Biochemist: The target is an integrase SAM-like N-terminal domain-containing protein from Fodinibius.

Its sequence is: MGKSVLLSKIRTEIRRKEMSYYTEQTYIGWITRFIYYHNLEHPNNMGEQEVVEFLNYLVTDRDVPDFIQNQAQEAIQFLYRHVIGKPLSSLKGLIKGHTSHDYQSRSSNRKQQITPS

The starting design is an 86-residue minibinder: SFFYKDFSEMTADELRELLQEANARFRRNNPLSPEVSRYADEFNRDLEEAKSKEEVKEAIQKFLKKLPDEPLDLFIRSVIEVMDER

Computed backbone of the complex, before any changes:
Amino acid sequence: MGKSVLLSKIRTEIRRKEMSYYTEQTYIGWITRFIYYHNLEHPNNMGEQEVVEFLNYLVTDRDVPDFIQNQAQEAIQFLYRHVIGKPLSSLKGLIKGHTSHDYQSRSSNRKQQITPS
Amino acid sequence: SFFYKDFSEMTADELRELLQEANARFRRNNPLSPEVSRYADEFNRDLEEAKSKEEVKEAIQKFLKKLPDEPLDLFIRSVIEVMDER
């Protein structure tokens, strides 16, 4: 049975900062999806480009609204700032999720592509 | 948890076993549509047939791309549960 050193570190930081159980589950969920989206690449080997690609995929392929995309961004920024120790710079090229009045868009016209870095 | 490894340090067998347990937990704990159940069966077969870590990674990517949002969230929670118990 494989175990994750990374998950252990994430939980330690969340608990040290006294964040809620809901926040803990939400952040770990987003961070895990981010890693799996990038073929289980370790976050130490990823950066702003990989983060923007994932956040854009949530909008272009999964059609998530802006508040969900923001939640994912917050989780990943926490990872890099407090667990990896390399805070992210600006996220150039970010496509913003829609608001409720723009929800009529059904942008499922493109499947996720593997994007090596 | 007694032993910890980064994902990059897991062997193909360790990753396969983790994902097989996560998939079993996902299927056991959630009512799945016939379509999602077929995807989960295919995933299990792909995991059993994978001979390298790259093939295991390809199997999980293929599975996650097919899942609708709700089952995808439920599966990721199962992965986290397996990782946390160790």

Where does it sit on the target?

Structural biologist: On a largely helical surface. Binder helix 4 lies against target I28, T32, R33 and Y36, while helix 3 meets target Y36, N39 and L40. Salt bridges join binder D69 to target R62 and binder D84 to target R11. All structures and outcomes here come from computational prediction, with nothing measured in an assay.

Biochemist: Each round starts from the incumbent, the best design so far. What does K5R + K57P + I80K do?

Structural biologist: It is predicted to be very harmful, and the binder can no longer be placed reliably. Binder K5 only grazes the target beforehand, but K57 rests on target N39 and L40, and I80 on target I28 and T32. Proline may disrupt helix 3, and lysine may bring charge into a nonpolar contact, but their effects cannot be separated.

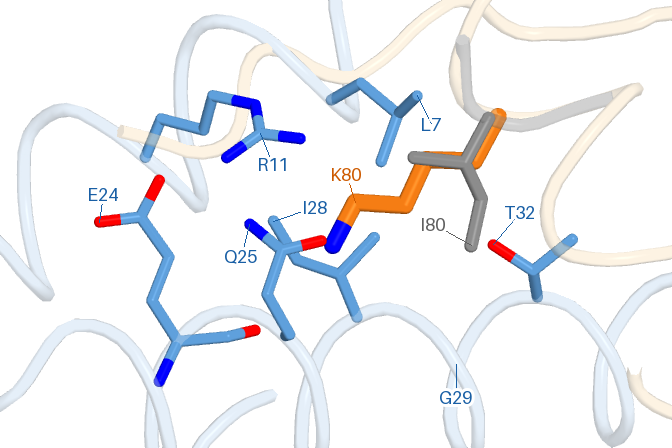
I80K is shown near target I28 and T32, with the variant laid onto the earlier pose, the old side chain gray, the new one orange and target residues blue. These views use one predicted model apiece and draw its polar contacts as dashes; the text follows the consensus of the predictions, so the two can differ.

Biochemist: What about Y4F + K5N + M10Q, in the binder's opening loop?

Structural biologist: It ranks about the same and is not kept. Binder Y4 brushes target V5, whereas phenylalanine, lacking the hydroxyl, lies against target L6, H42 and P43. Binder N5 and Q10 make no lasting contact. The added packing brings no net gain.

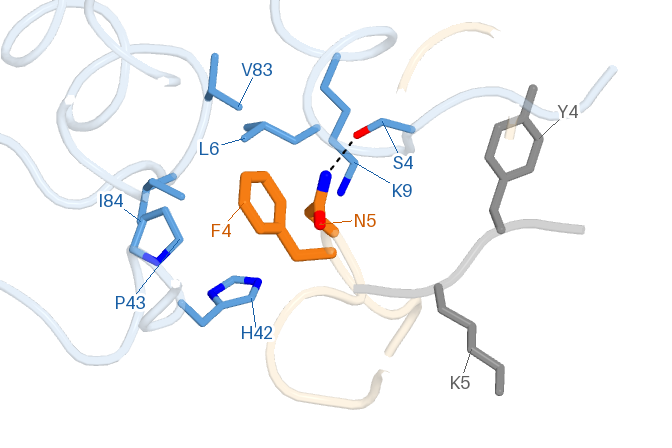
Y4F + K5N is shown near target L6, H42 and P43, with the old binder laid onto the new pose.

Biochemist: And F3L + L64V + L67Q?

Structural biologist: It is predicted to be harmless, and the incumbent stays. Binder position 3 has no steady contact either way. The shorter valine at 64 loses target Y36, although binder F7 and I76 reach that ring as the pose shifts. Positions 64 and 67 still hydrogen-bond to target R62 through their backbones, which needs no particular side chain.

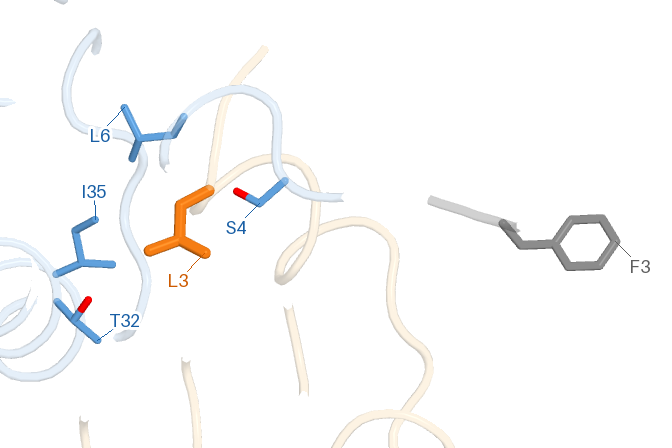
F3L is shown with target S4, L6, T32 and I35, the old binder laid onto the new pose.

Biochemist: How does E14T fare?

Structural biologist: Predicted binding is essentially unchanged, so it is not adopted. Neither glutamate nor threonine at this helix 1 position holds on to the target. The pose shifts and binder F7 meets target Y36, with no evident benefit.

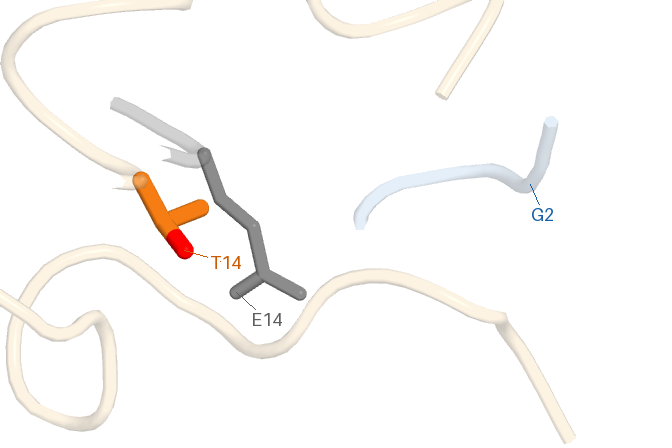
E14T is shown with target G2.

Biochemist: What happens with L64M?

Structural biologist: The modelled interface improves, and this becomes the incumbent. Like leucine, methionine in helix 3 lies against target Y36 and keeps the backbone hydrogen bond to target R62. Elsewhere, binder F7 gains target Y36 and binder R86 loses target M1. The flexible, sulfur-containing chain may fit the aromatic ring better, though the contacts alone do not explain the gain.

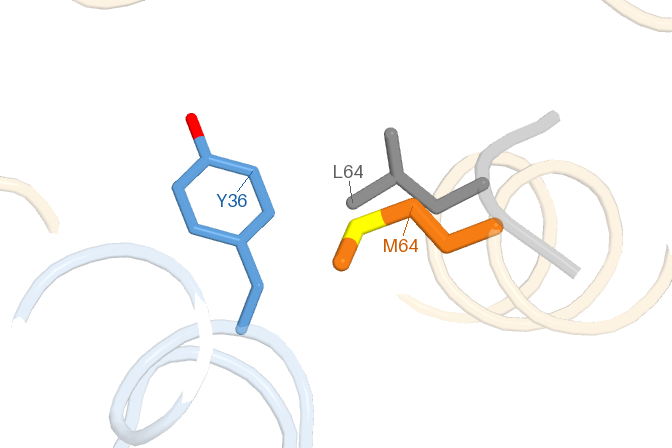
L64M is shown beside target Y36.

Biochemist: With M64 in place, what does Y4M + K65L + I76E do?

Structural biologist: It ranks far lower, with no dependable pose. In the incumbent, binder Y4 touches target V5, K65 skims target Y37 and R62, and I76 sits on target T32 and R33. Glutamate could in principle pair with that arginine, but burying its charge may cost more. The other substitutions may also contribute.

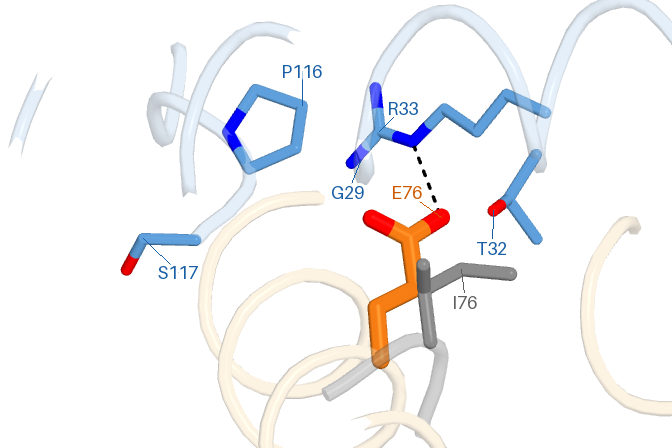
I76E is shown with target G29, T32 and R33.

Biochemist: And R77Y alone?

Structural biologist: It is predicted to destabilize the complex greatly. Binder R77, in helix 4, only grazes target S117, and tyrosine finds no steady partner. The pose shifts, and binder D6 loses its hydrogen bond to target S4. The local contacts do not account for so large a loss.

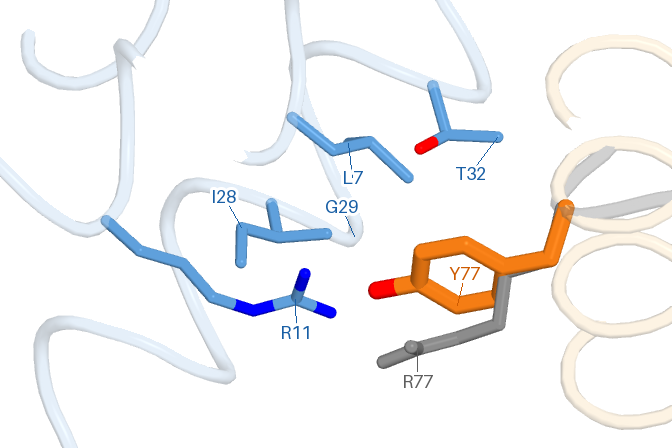
R77Y is shown with target I28, G29 and T32, the old binder laid onto the new pose.

Biochemist: What comes of F2M + I76T + I80Y?

Structural biologist: Predicted binding is weaker. Binder M2 gains packing against target V5 and K9, T76 trades target R33 for G29 while keeping T32, and Y80 keeps target I28 and adds a hydrogen bond to Q25. However, binder L19 loses target Y36, and binder M83 loses target L7. The new contacts may not repay that lost hydrophobic packing.

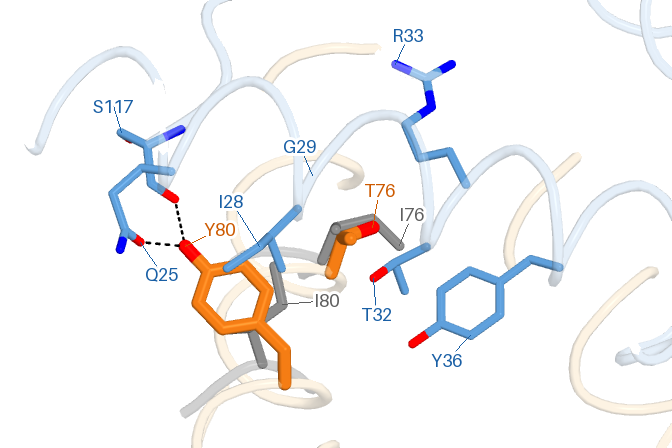
I76T + I80Y is shown with target Q25, I28, G29, T32 and R33.

Biochemist: How about I80M?

Structural biologist: The modelled interface deteriorates sharply. Isoleucine here rests against target I28, while the methionine variant has no trustworthy placement. Both are hydrophobic, so shape probably matters: isoleucine is compact and branches near the backbone, whereas methionine is long and flexible.

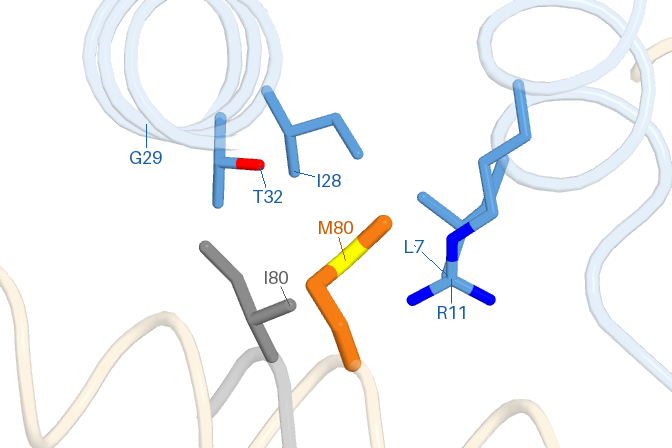
I80M is shown with target L7, I28 and T32.

Biochemist: What does L15M + D69Y + R86Y give?

Structural biologist: It ranks lower. Binder D69 gives up its salt bridge to target R62, and tyrosine leans on target V64 instead. Binder position 15 loosens from target L40, binder L72 loses target R33, and position 86 stays marginal. The missing charge pair is a plausible cause, but it is not isolated.

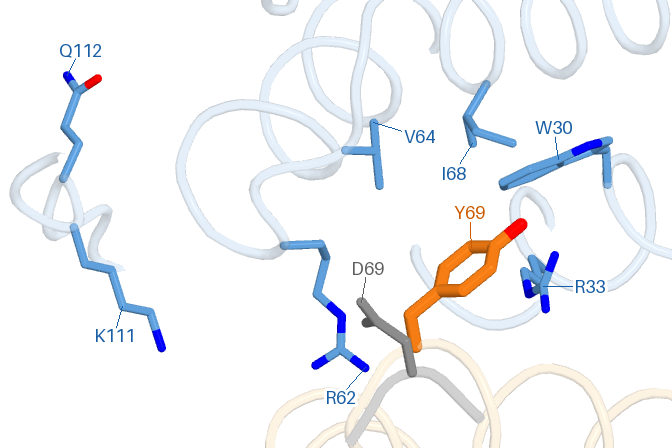
D69Y is shown with target R33, R62 and V64.

Biochemist: And D6N + D69T + I76W?

Structural biologist: That is predicted to be very harmful, leaving the pose uncertain. In the incumbent, binder D6 hydrogen-bonds to target S4 and the backbone of V5 and L6, while D69 pairs with target R62. Both charges vanish, and a bulky tryptophan replaces the isoleucine against target T32 and R33. Any of these could be responsible.

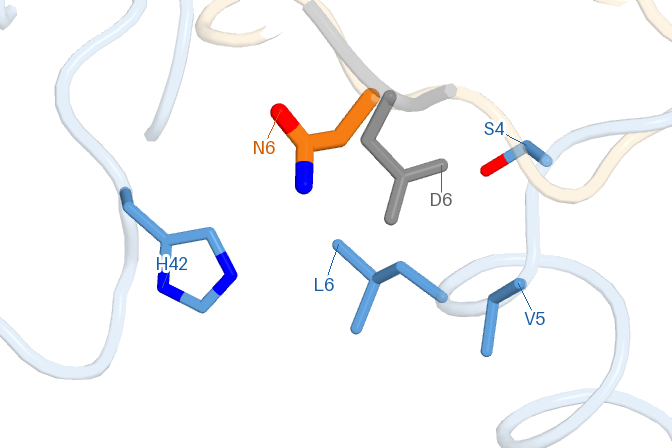
D6N is shown near target S4, V5, L6 and H42, with the variant laid onto the earlier pose.

Biochemist: What does F2M do by itself?

Structural biologist: It is predicted to be harmless, but is not carried forward. Binder F2 just brushes target V5, and methionine makes no persistent contact. This suggests that the loss with F2M + I76T + I80Y comes from the helix 4 substitutions.

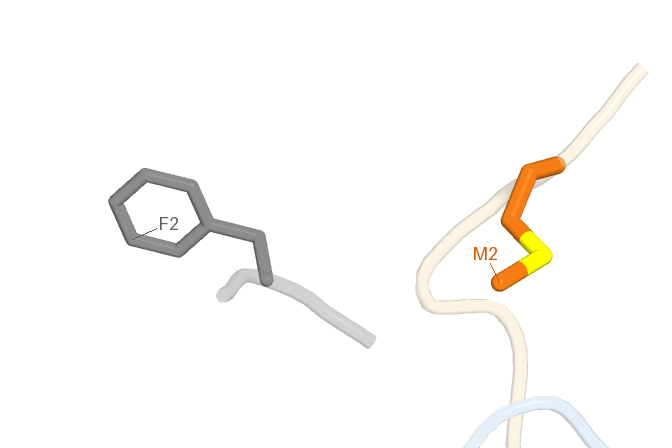
F2M is shown with the old binder laid onto the new pose and no target residue close enough to draw.

Biochemist: How does K65Q + L72W + D84E turn out?

Structural biologist: Predicted binding is far weaker, and no reliable pose emerges. Binder K65 is peripheral, but L72 lies against target R33 and D84 pairs with target R11. Tryptophan may crowd the arginine, or the longer glutamate may misalign the salt bridge despite keeping its charge. This round cannot tell them apart.

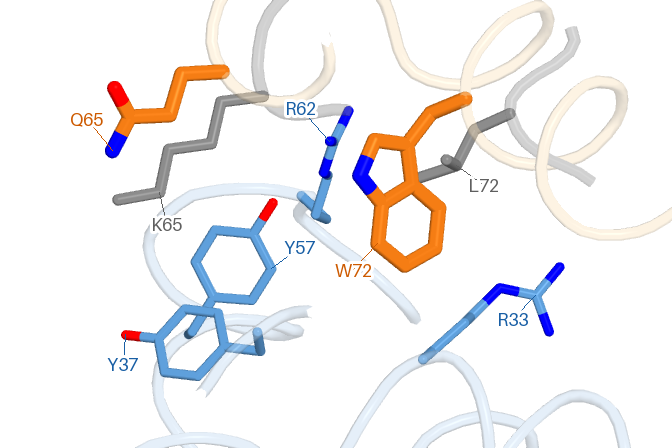
K65Q + L72W is shown with target R33, Y37, Y57 and R62.

Biochemist: And I80Y on its own?

Structural biologist: It ranks far lower. The incumbent's contact with target I28 gives way to an unresolved pose, perhaps because the ring fits poorly. The same tyrosine does less damage alongside F2M + I76T, so its effect seems to depend on its surroundings.

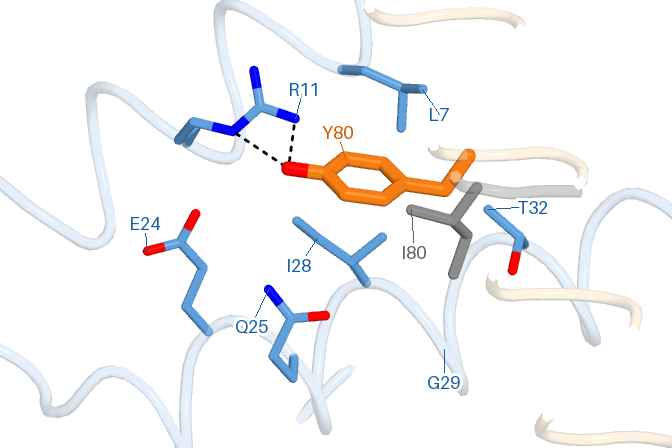
I80Y is shown with target Q25, I28 and T32.

Biochemist: What about I80W?

Structural biologist: It is predicted to be harmful, though less so than methionine or tyrosine alone. Tryptophan keeps target I28, reaches L7 and T32, and hydrogen-bonds to T32. Meanwhile binder Y4, D6 and F7 lose their packing against target V5, L6 and I35, respectively. Accommodating the large ring may come at the opening loop's expense.

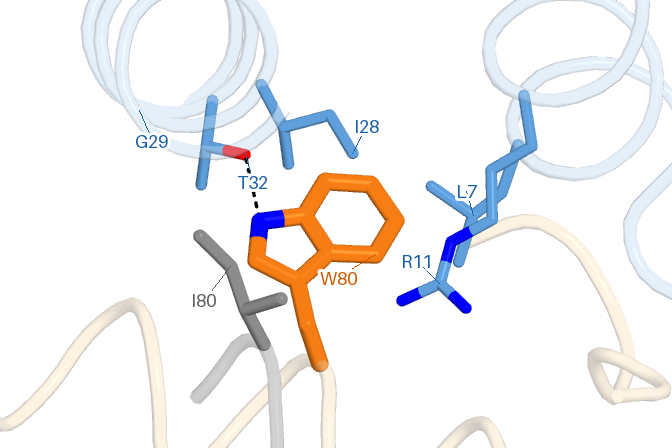
I80W is shown with target L7, I28 and T32.

Biochemist: What happens with L19N + R25K + I80V?

Structural biologist: The modelled interface improves greatly, and all three substitutions join the incumbent. In helix 1, binder N19 keeps leucine's packing against target Y36 and adds a hydrogen bond to it, while position 25 still has no steady contact. Binder V80 touches target T32 as well as I28. Elsewhere, binder D6 gains packing against target H42, and binder I76 against target Y36. The amide may suit tyrosine's polar side, and the smaller valine may seat helix 4 better, but neither can be credited alone.

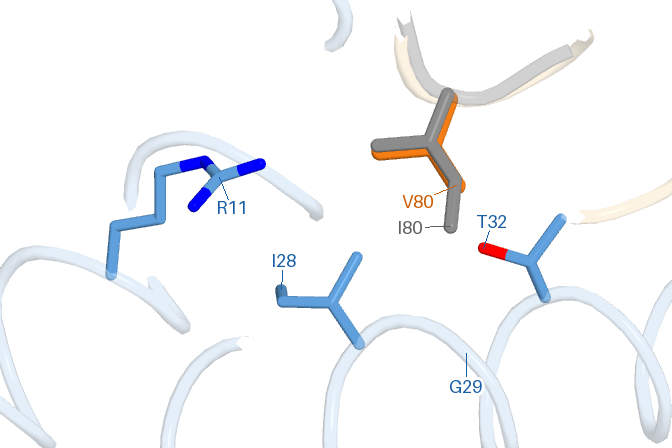
I80V is shown with target R11, I28, G29 and T32.

Biochemist: And Q61H on that background?

Structural biologist: It ranks about the same, so glutamine stays. Binder Q61, in helix 3, hydrogen-bonds to target N39 and the backbone of Y36, whereas histidine has no steady contact. Those bonds apparently add little, perhaps because water can replace them.

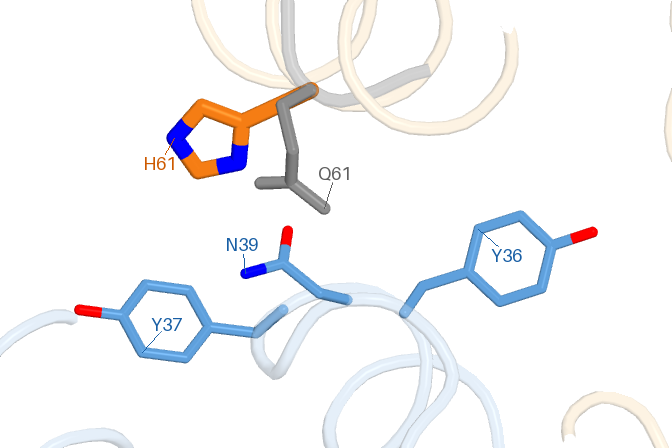
Q61H is shown with target Y36, Y37 and N39.

Biochemist: Which design is best overall?

Structural biologist: The one carrying L19N + R25K + L64M + I80V. It ranks far higher than the start, and its interface is predicted with confidence.

Its sequence is: SFFYKDFSEMTADELRELNQEANAKFRRNNPLSPEVSRYADEFNRDLEEAKSKEEVKEAIQKFMKKLPDEPLDLFIRSVVEVMDER

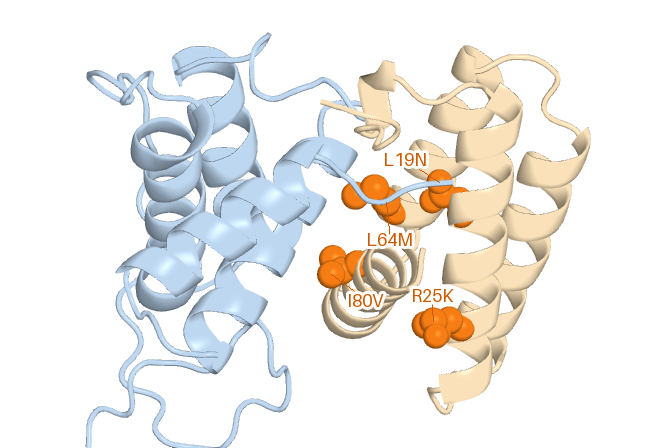
The whole final complex is shown with the target pale blue, the binder pale orange and the side chains of L19N + R25K + L64M + I80V as orange spheres.

Biochemist: So what does this target want from a binder?

Structural biologist: The predictions favor surrounding target Y36 with nonpolar side chains, here binder F7, I60, M64, I76 and V79, with N19 as a hydrogen-bonding partner. Only methionine at 64 shows a benefit in isolation. Against target I28 and T32, they favor a compact, branched residue at binder position 80, valine or isoleucine.

They also favor keeping aliphatic L72 and I76 against target R33, along with the binder's aspartates: D6 for target S4, H42 and nearby backbone, D69 for target R33 and R62, and D84 for target R11. That advice is less certain, since these positions change only in combinations. The substitutions tried at binder positions 2, 14 and 61 are tolerated individually.

The predictions disfavor long or aromatic side chains at 80 and tyrosine at 77, and, more tentatively, proline within helix 3, bulk at 72 or 76, and charge at 76. Overall, they favor a close fit along helix 4 over larger side chains that add local contacts while loosening others.